# Engineering a nanobody against a staphylococcal SarA/Rot family regulator

The target was a SarA/Rot family transcriptional regulator from Staphylococcus: MNHTEKKIISELKKRHNLKLNDILFLHHLKTTDSRRISLHKVKQSIDFSLMEIHKSLTALTENGIIGKERSTEDERKVFITITDEQEEKMTEVLENFKILIKDTIQS

The starting nanobody, numbered sequentially rather than by an antibody scheme, was: QVQLVESGGGSVQPGESLRLSCQASGRNFFIIAMAWYRQAPGKQRELVARINTDDDTDYGDSAWGRFTISRDNTRNTVYLQMTSLNVEDTAVYYCNGRAFILSPGFIIEDYWGRGTQVTVSS

Folding the sequences together gives this model.
Amino acid sequence: MNHTEKKIISELKKRHNLKLNDILFLHHLKTTDSRRISLHKVKQSIDFSLMEIHKSLTALTENGIIGKERSTEDERKVFITITDEQEEKMTEVLENFKILIKDTIQS
Amino acid sequence: QVQLVESGGGSVQPGESLRLSCQASGRNFFIIAMAWYRQAPGKQRELVARINTDDDTDYGDSAWGRFTISRDNTRNTVYLQMTSLNVEDTAVYYCNGRAFILSPGFIIEDYWGRGTQVTVSS
């Protein structure tokens, strides 16, 4: 891993306490443009392993960036939930990451 | 642009071992996962092993218990240690790399090596 990659990983951890996979997961959720997203559909559409999905779901939930809930009708169905405040935070994180990329590759 | 180069293929007898290597090179990318696939004549390409940046691994059924994937993040290199090889392991082994291209566009692309032949025969 070269200097540029190490710098981006370090800054991402420092600024947001997130890993690159968490940013990619968050971006995937943002592109669905929905406030209630079926975890089953995410598993079918994102090119992550089940372990990678679990790790990012956990990290983003523990950081309060997203929520999750079980269906009241079928507890096997899990949904990712996004409030208005969480949507704003998601956008802020993704925009800050774009700036981090730009600043790092230009330096 | 990412380039993947495999090495370590060859001909061996049943029961022997081989170690394959694949190195990713280029500028302004992250490798987010690397994998080995294989394709025997007349068969579809199948996953052998996959490893991500957290060292989480996933193995195909044919590799279970005999093959080990590992990586060296300082060199963007993935290895496949193959043991107890048999004739059915004869195939072209391909390196696959999933890369995030460092750009604001959130571009993820898959790259493939040219493959390395592994032949197991008595």
């Amino acid at each position: 891993m070269n200097h540029t990659e190490k710098k981006i990983i370090s800054e991402l951890k420092k600024r947001h306490n997130l890993k690159l996979n968490d940013i990619l997961f968050l971006h995937h959720l943002k592109t669905t443009d929905s406030r209630r997203i079926s975890l089953h559909k995410v598993k079918q559409s994102i090119d992550f392993s089940l372990m990678e999905i679990h790790k990012s779901l956990t990290a983003l939930t523990e950081n309060g960036i997203i929520g999750k809930e079980r269906s009241t009708e079928d507890e096997r169905k899990v949904f990712i939930t996004i409030t208005d405040e969480q949507e704003e935070k998601m956008t802020e994180v993704l925009e800050n990451f774009k700036i981090l990329i730009k600043d790092t590759i230009q330096s | 642009q990412v380039q993947l180069v495999e090495s370590g293929g060859g001909s061996v007898q049943p029961g022997e071992s081989l170690r394959l290597s694949c190195q990713a090179s280029g500028r302004n990318f992250f490798i987010i996962a690397m994998a080995w696939y294989r394709q025997a004549p007349g068969k579809q390409r199948e996953l052998v092993a996959r490893i991500n940046t957290d060292d989480d691994t996933d193995y195909g059924d044919s590799a279970w218990g005999r093959f080990t994937i590992s990586r060296d993040n300082t060199r963007n290199t993935v290895y496949l240690q193959m043991t107890s090889l048999n004739v059915e392991d004869t195939a072209v082994y391909y390196c696959n790399g999933r890369a995030f291209i460092l750009s604001p566009g959130f571009i993820i692309e898959d790259y493939w090596g040219r493959g390395t032949q592994v032949t197991v025969s008595s």

All structures and binding effects described here were predicted, not measured.

## CDR3 and its neighboring loops

The first candidate, D56N/S103V/F106Y, had a likely negative predicted binding outlook. Asn56 made a hydrogen bond to target Lys55 in place of a salt bridge. Tyr106 kept target Phe97 and Lys98 and reached Ile101 but left Ile23, His27 and Leu94, while Val103 only grazed the target. Either loss could have mattered, and the starting design remained the parent.

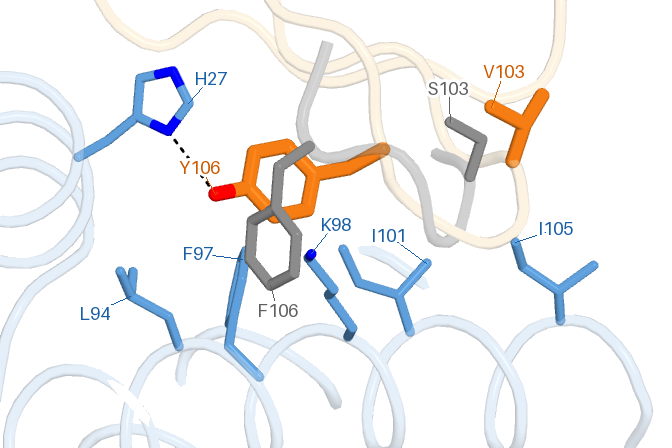
F106Y and S103V near target His27, Phe97 and Ile101, with the parent overlaid on the new pose (old side chains gray, new ones orange, target residues blue). Dashes in these pictures mark polar contacts in a single prediction; only those that persist from model to model count as bonds in the text.

The predicted grip of N52S/R98E/D110A on the target loosened greatly, and no reliable binding pose emerged. In the parent, Asn52 hydrogen-bonded to target Glu52, and Arg98 formed a salt bridge with target Asp47. Removing binder Asp110 might have eased repulsion from that aspartate, but Glu98 placed a negative charge where its positive partner had been.

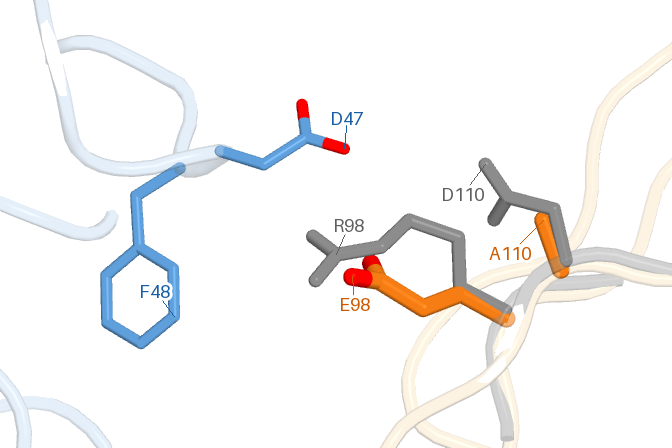
R98E and D110A beside target Asp47 and Phe48, overlaid on the parent's pose.

A33V/I108V was predicted to bind about as tightly as the parent. Val108 retained target Leu24 and added His27, while Val33 brushed the surface. The binder shifted, gaining a salt bridge from Arg50 to target Asp47 but losing one from Asp54 to target Lys19. The exchanges apparently balanced, and the candidate was not kept.

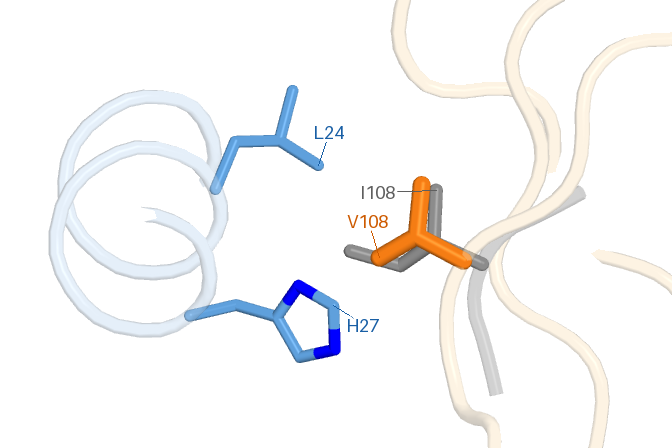
I108V beside target Leu24 and His27, with the parent overlaid on the new pose.

The modeled interface after F29S/F106S/I108V was plausibly far less stable, and the binder could not be placed with confidence. The parent's Phe29 made little contact, but its Phe106 lay against target Ile23, His27, Leu94, Phe97 and Lys98. A small, polar serine would cover little of this largely hydrophobic patch, although its effect was not isolated.

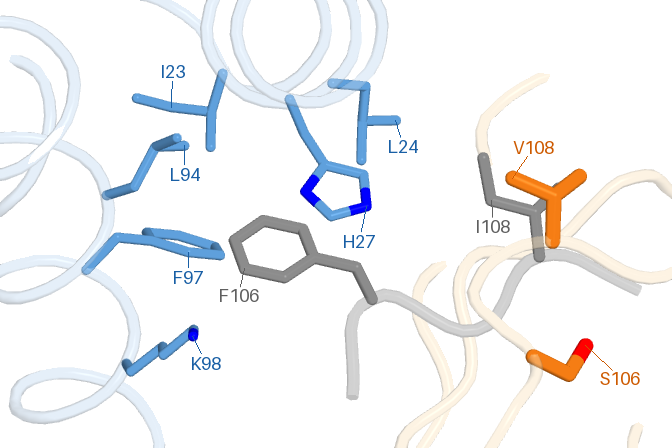
F106S and I108V near target Leu24, His27 and Phe97, overlaid on the parent's pose.

Modeling suggested that, upon R98H/L102F/S103L, the binder lost much of its affinity, with no dependable pose remaining. Histidine, shorter than arginine and mostly uncharged, probably could not maintain the salt bridge to target Asp47. Phenylalanine may also have fitted poorly where binder Leu102 had met target Ile8 and Ile105. Binder Ser103 had offered little contact to lose.

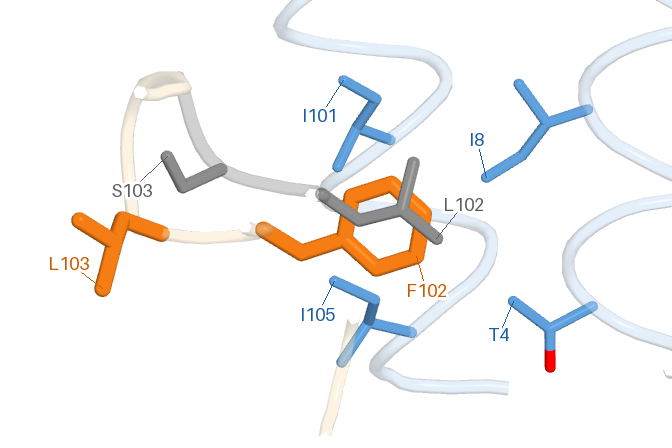
L102F and S103L near target Ile8, Ile101 and Ile105.

With I32P/S103G/F106L, binding was expected to decrease sharply relative to the parent. Pro32 rested on target Leu20 instead of Leu24, Gly103 made no lasting contact, and Leu106 retained only target Phe97 and Lys98. As the pose moved, binder Arg98 lost its hydrogen bond to the target Asp47 backbone. Proline restricts a backbone and glycine frees it, so altered loop shapes may have contributed.

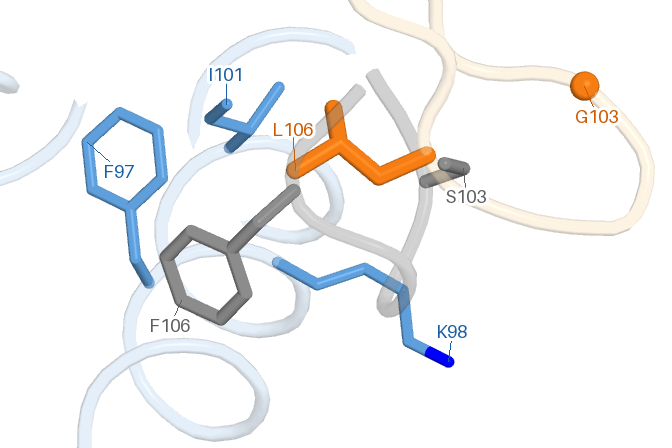
F106L and S103G near target Phe97, Lys98 and Ile101, with the parent overlaid on the new pose.

For D56K/P104N/I108M, the computed binding outlook was strongly negative, and no trustworthy pose was found. Binder Asp56 had paired with target Lys55, which a lysine would tend to repel. The other mutations replaced the rigid Pro104, which had rested on target Lys98, and the branched Ile108, which had met target Leu24.

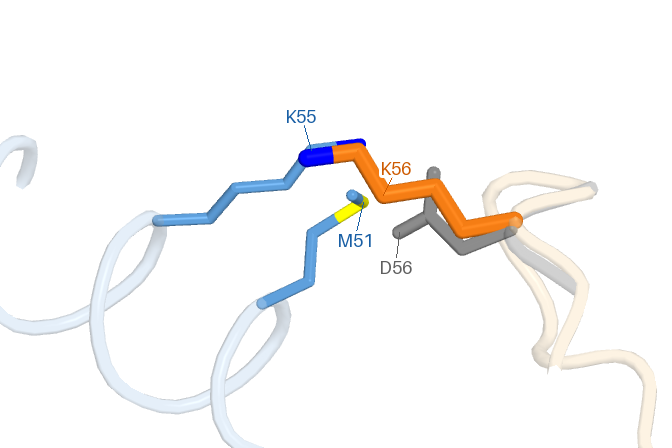
D56K beside target Met51 and Lys55, overlaid on the parent's pose.

The modeled grip of N52L/L102K/S103R loosened greatly, again without a credible pose. Leucine could not reproduce the side-chain hydrogen bond to target Glu52. Lys102 and Arg103 introduced charges at positions that had faced target Ile8, Ile101 and Ile105, whose hydrocarbon side chains presumably offered no compensation for taking those charges out of water.

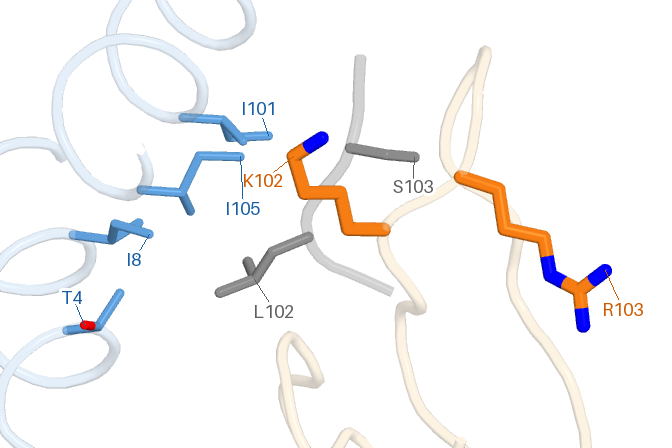
L102K and S103R near target Ile8, Ile101 and Ile105, overlaid on the parent's pose.

## Around target Leu20 and Asp47

I32V/D54Y/I107L was predicted to bind more tightly than the parent. Binder Asp54 had formed salt bridges with target Lys19 and Lys55. In a shifted pose, Tyr54 instead lay against target Ile9, Lys19 and Leu20 and hydrogen-bonded to the Leu20 backbone. Val32 touched target Leu24 more lightly than isoleucine had, and Leu107, like its predecessor, made no stable contact.

Tyrosine's combination of a nonpolar ring and a polar hydroxyl offered the likeliest explanation, though it was not tested alone. This candidate became the parent.

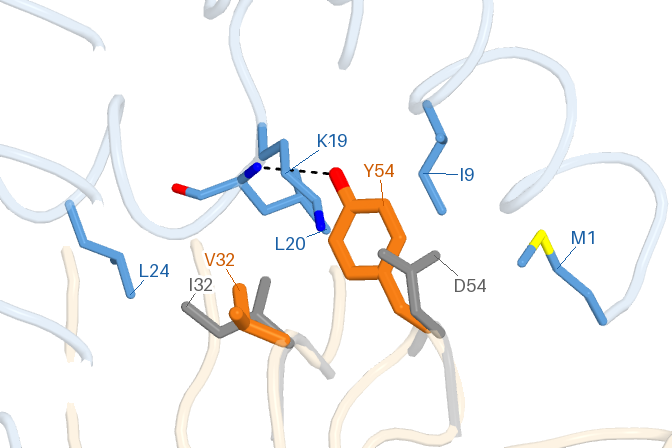
D54Y and I32V near target Ile9, Lys19, Leu20 and Leu24, with the previous parent overlaid on the new pose.

After R98E/G105Y, the predicted interface was plausibly much less stable. Binder Arg98 had leaned on target Leu24 and held Asp47 through both side chain and backbone. Glu98 instead set a like charge beside that aspartate, suggesting repulsion. Tyr105 found no steady partner, and the pose moved, costing binder Tyr54 its packing against target Leu20.

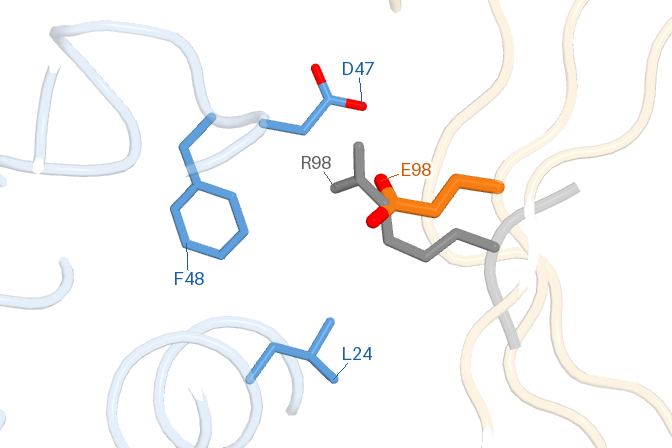
R98E near target Leu24, Asp47 and Phe48.

Modeling suggested that V32L/R98W/L102A cost the binder much of its affinity, leaving its placement uncertain. The parent's Leu102 lay along target Ile101, Lys102, Ile105 and Gln106, a stretch that alanine was probably too small to cover. Tryptophan supplied no charge for target Asp47, and Leu32 enlarged a side chain that had made only light contact.

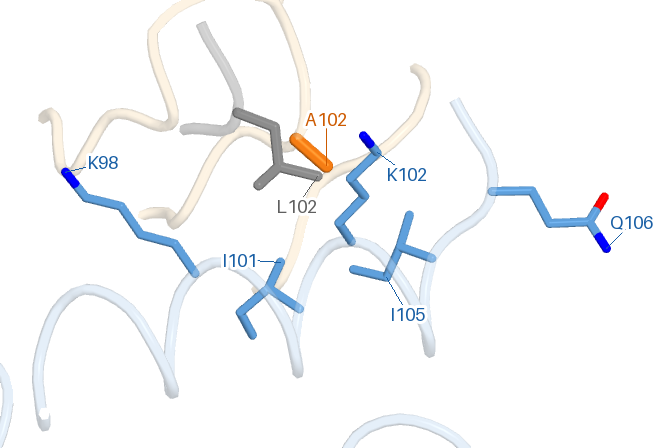
L102A beside target Ile101, Lys102, Ile105 and Gln106.

## The target's helical face and its polar edge

With F30L/F106R, binding was expected to increase relative to the parent. Leu30 kept target Glu5, Ile8 and Leu20 but gave up Ile101. Arg106 made no lasting contact, whereas phenylalanine had covered target Ile23, His27, Phe97 and Lys98.

These local losses did not explain the improvement. It may have arisen in CDR2, where binder Asn52 and Asp56 recovered bonds to target Glu52 and Lys55, and binder Asp58 met target Ser49. Both mutations were carried forward.

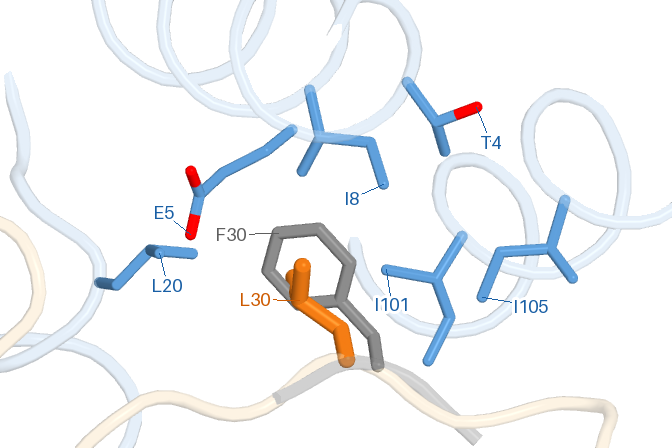
F30L near target Glu5, Ile8, Leu20 and Ile101.

The predicted binding outlook for A33V/T53V/I108V was likely positive. Val33 brushed target Leu24, and Val108 preserved packing against target Leu24 and His27. Binder Thr53 had rested on target Glu5, whereas Val53 lightly touched target Met1, Glu5, Ile9 and Leu20. Binder Tyr54 regained target Ile9, although the salt bridge to target Lys55 disappeared.

A better nonpolar fit was one possible reason. A33V/I108V had appeared neutral earlier, but in a different parent, so T53V could not take sole credit. This candidate became the parent.

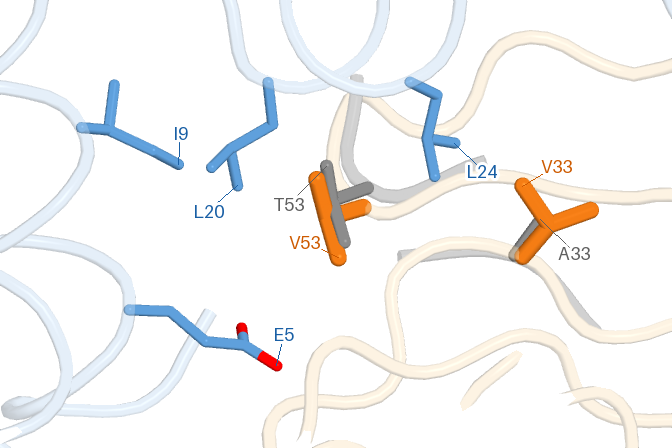
T53V and A33V near target Glu5, Ile9, Leu20 and Leu24.

The computed grip of Y54D/L107I/V108I, which restored three starting residues, loosened greatly. Asp54 merely grazed target Lys19, losing tyrosine's packing and its hydrogen bond to the target backbone. The parent's Leu107 now lay against target His27, Phe97 and Lys98, and isoleucine lost the Phe97 contact. Binder Ile108 kept the same partners as valine, which pointed toward the other two mutations.

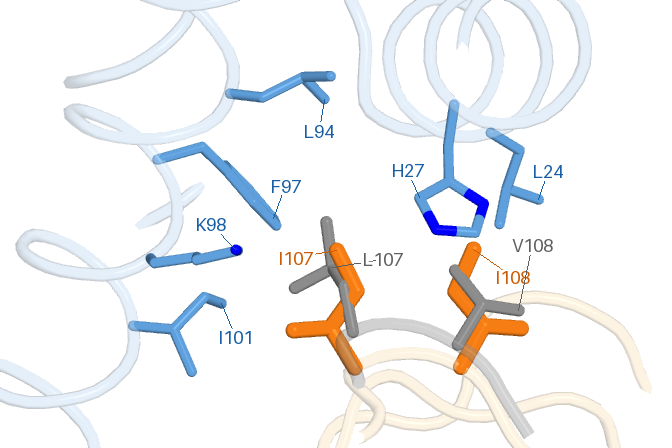
L107I and V108I near target Leu24, His27, Phe97 and Lys98.

N28H/F100V/L107I was predicted to bind far less tightly than the parent. Binder Phe100 had spanned target Leu20, Ile23, Leu24 and Phe97, whereas the smaller valine reached only Phe97 and Ile101. His28 gained a hydrogen bond to the target Ile105 backbone, and Ile107 retained leucine's partners this time. Loss of the broad aromatic ring therefore seemed the most plausible cause.

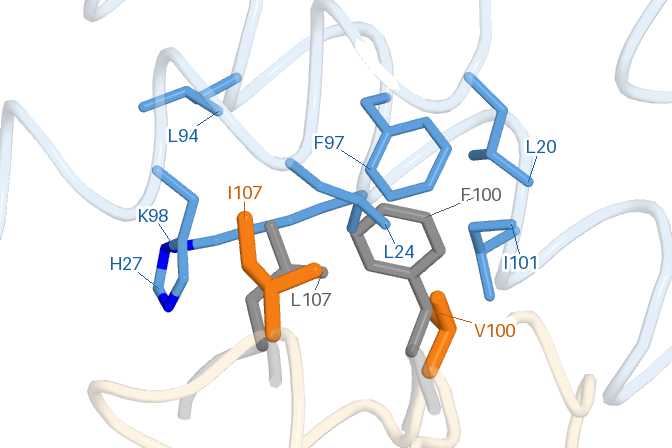
L107I and F100V near target Leu20, Leu24, His27 and Phe97.

The modeled interface after R50D/D56N/L102W was plausibly far less stable. Trp102 retained only target Lys102, losing Ile101, Ile105 and Gln106, perhaps because its rigid rings fitted the helix poorly. Asp50 and Asn56 lost their predecessors' light contacts, and binder Asn52 no longer hydrogen-bonded to target Glu52. The parent was retained.

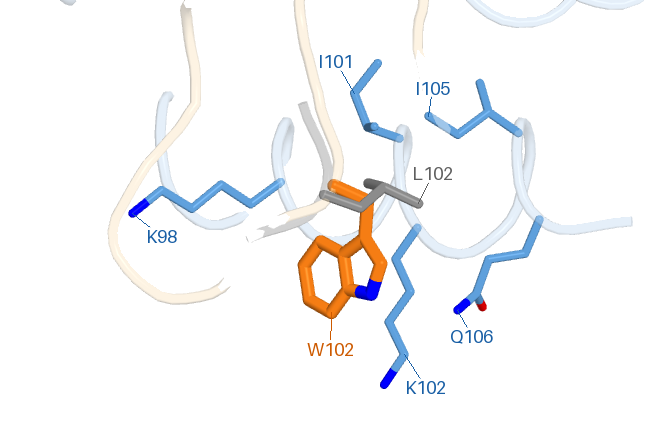
L102W near target Ile101, Lys102, Ile105 and Gln106.

## The whole interface

The best design combined F30L/I32V/A33V/T53V/D54Y/F106R/I107L/I108V. It had a confidently modeled interface and was predicted to bind far better than the starting nanobody.

Its sequence was: QVQLVESGGGSVQPGESLRLSCQASGRNFLIVVMAWYRQAPGKQRELVARINVYDDTDYGDSAWGRFTISRDNTRNTVYLQMTSLNVEDTAVYYCNGRAFILSPGRLVEDYWGRGTQVTVSS

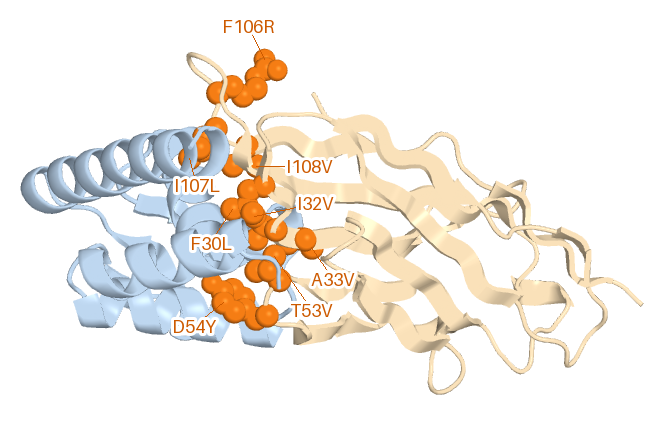
The final complex, with the target pale blue, the binder pale orange and side chains that differ from the start shown as orange spheres.

The predictions favored nonpolar coverage of the target's helices. Binder Leu30, Tyr54 and Phe100 surrounded target Leu20, with the tyrosine also bonding to its backbone. Binder Val32 and Val108 met target Leu24, binder Leu107 covered target His27, Phe97 and Lys98, and binder Leu102 lay against target Ile101 and Ile105. A phenylalanine at binder position 106 proved dispensable in the later designs.

The favored polar contacts joined binder Arg98 to target Asp47, binder Asn52 to target Glu52, and the binder's framework Arg71 to target Glu5. Salt bridges to target Lys19 and Lys55 were not required.

The predictions argued against replacing binder Arg98, shrinking Phe100, returning Tyr54 to aspartate, or making Leu102 tiny, charged or aromatic. Because those mutations always came with others, each preference remained an inference.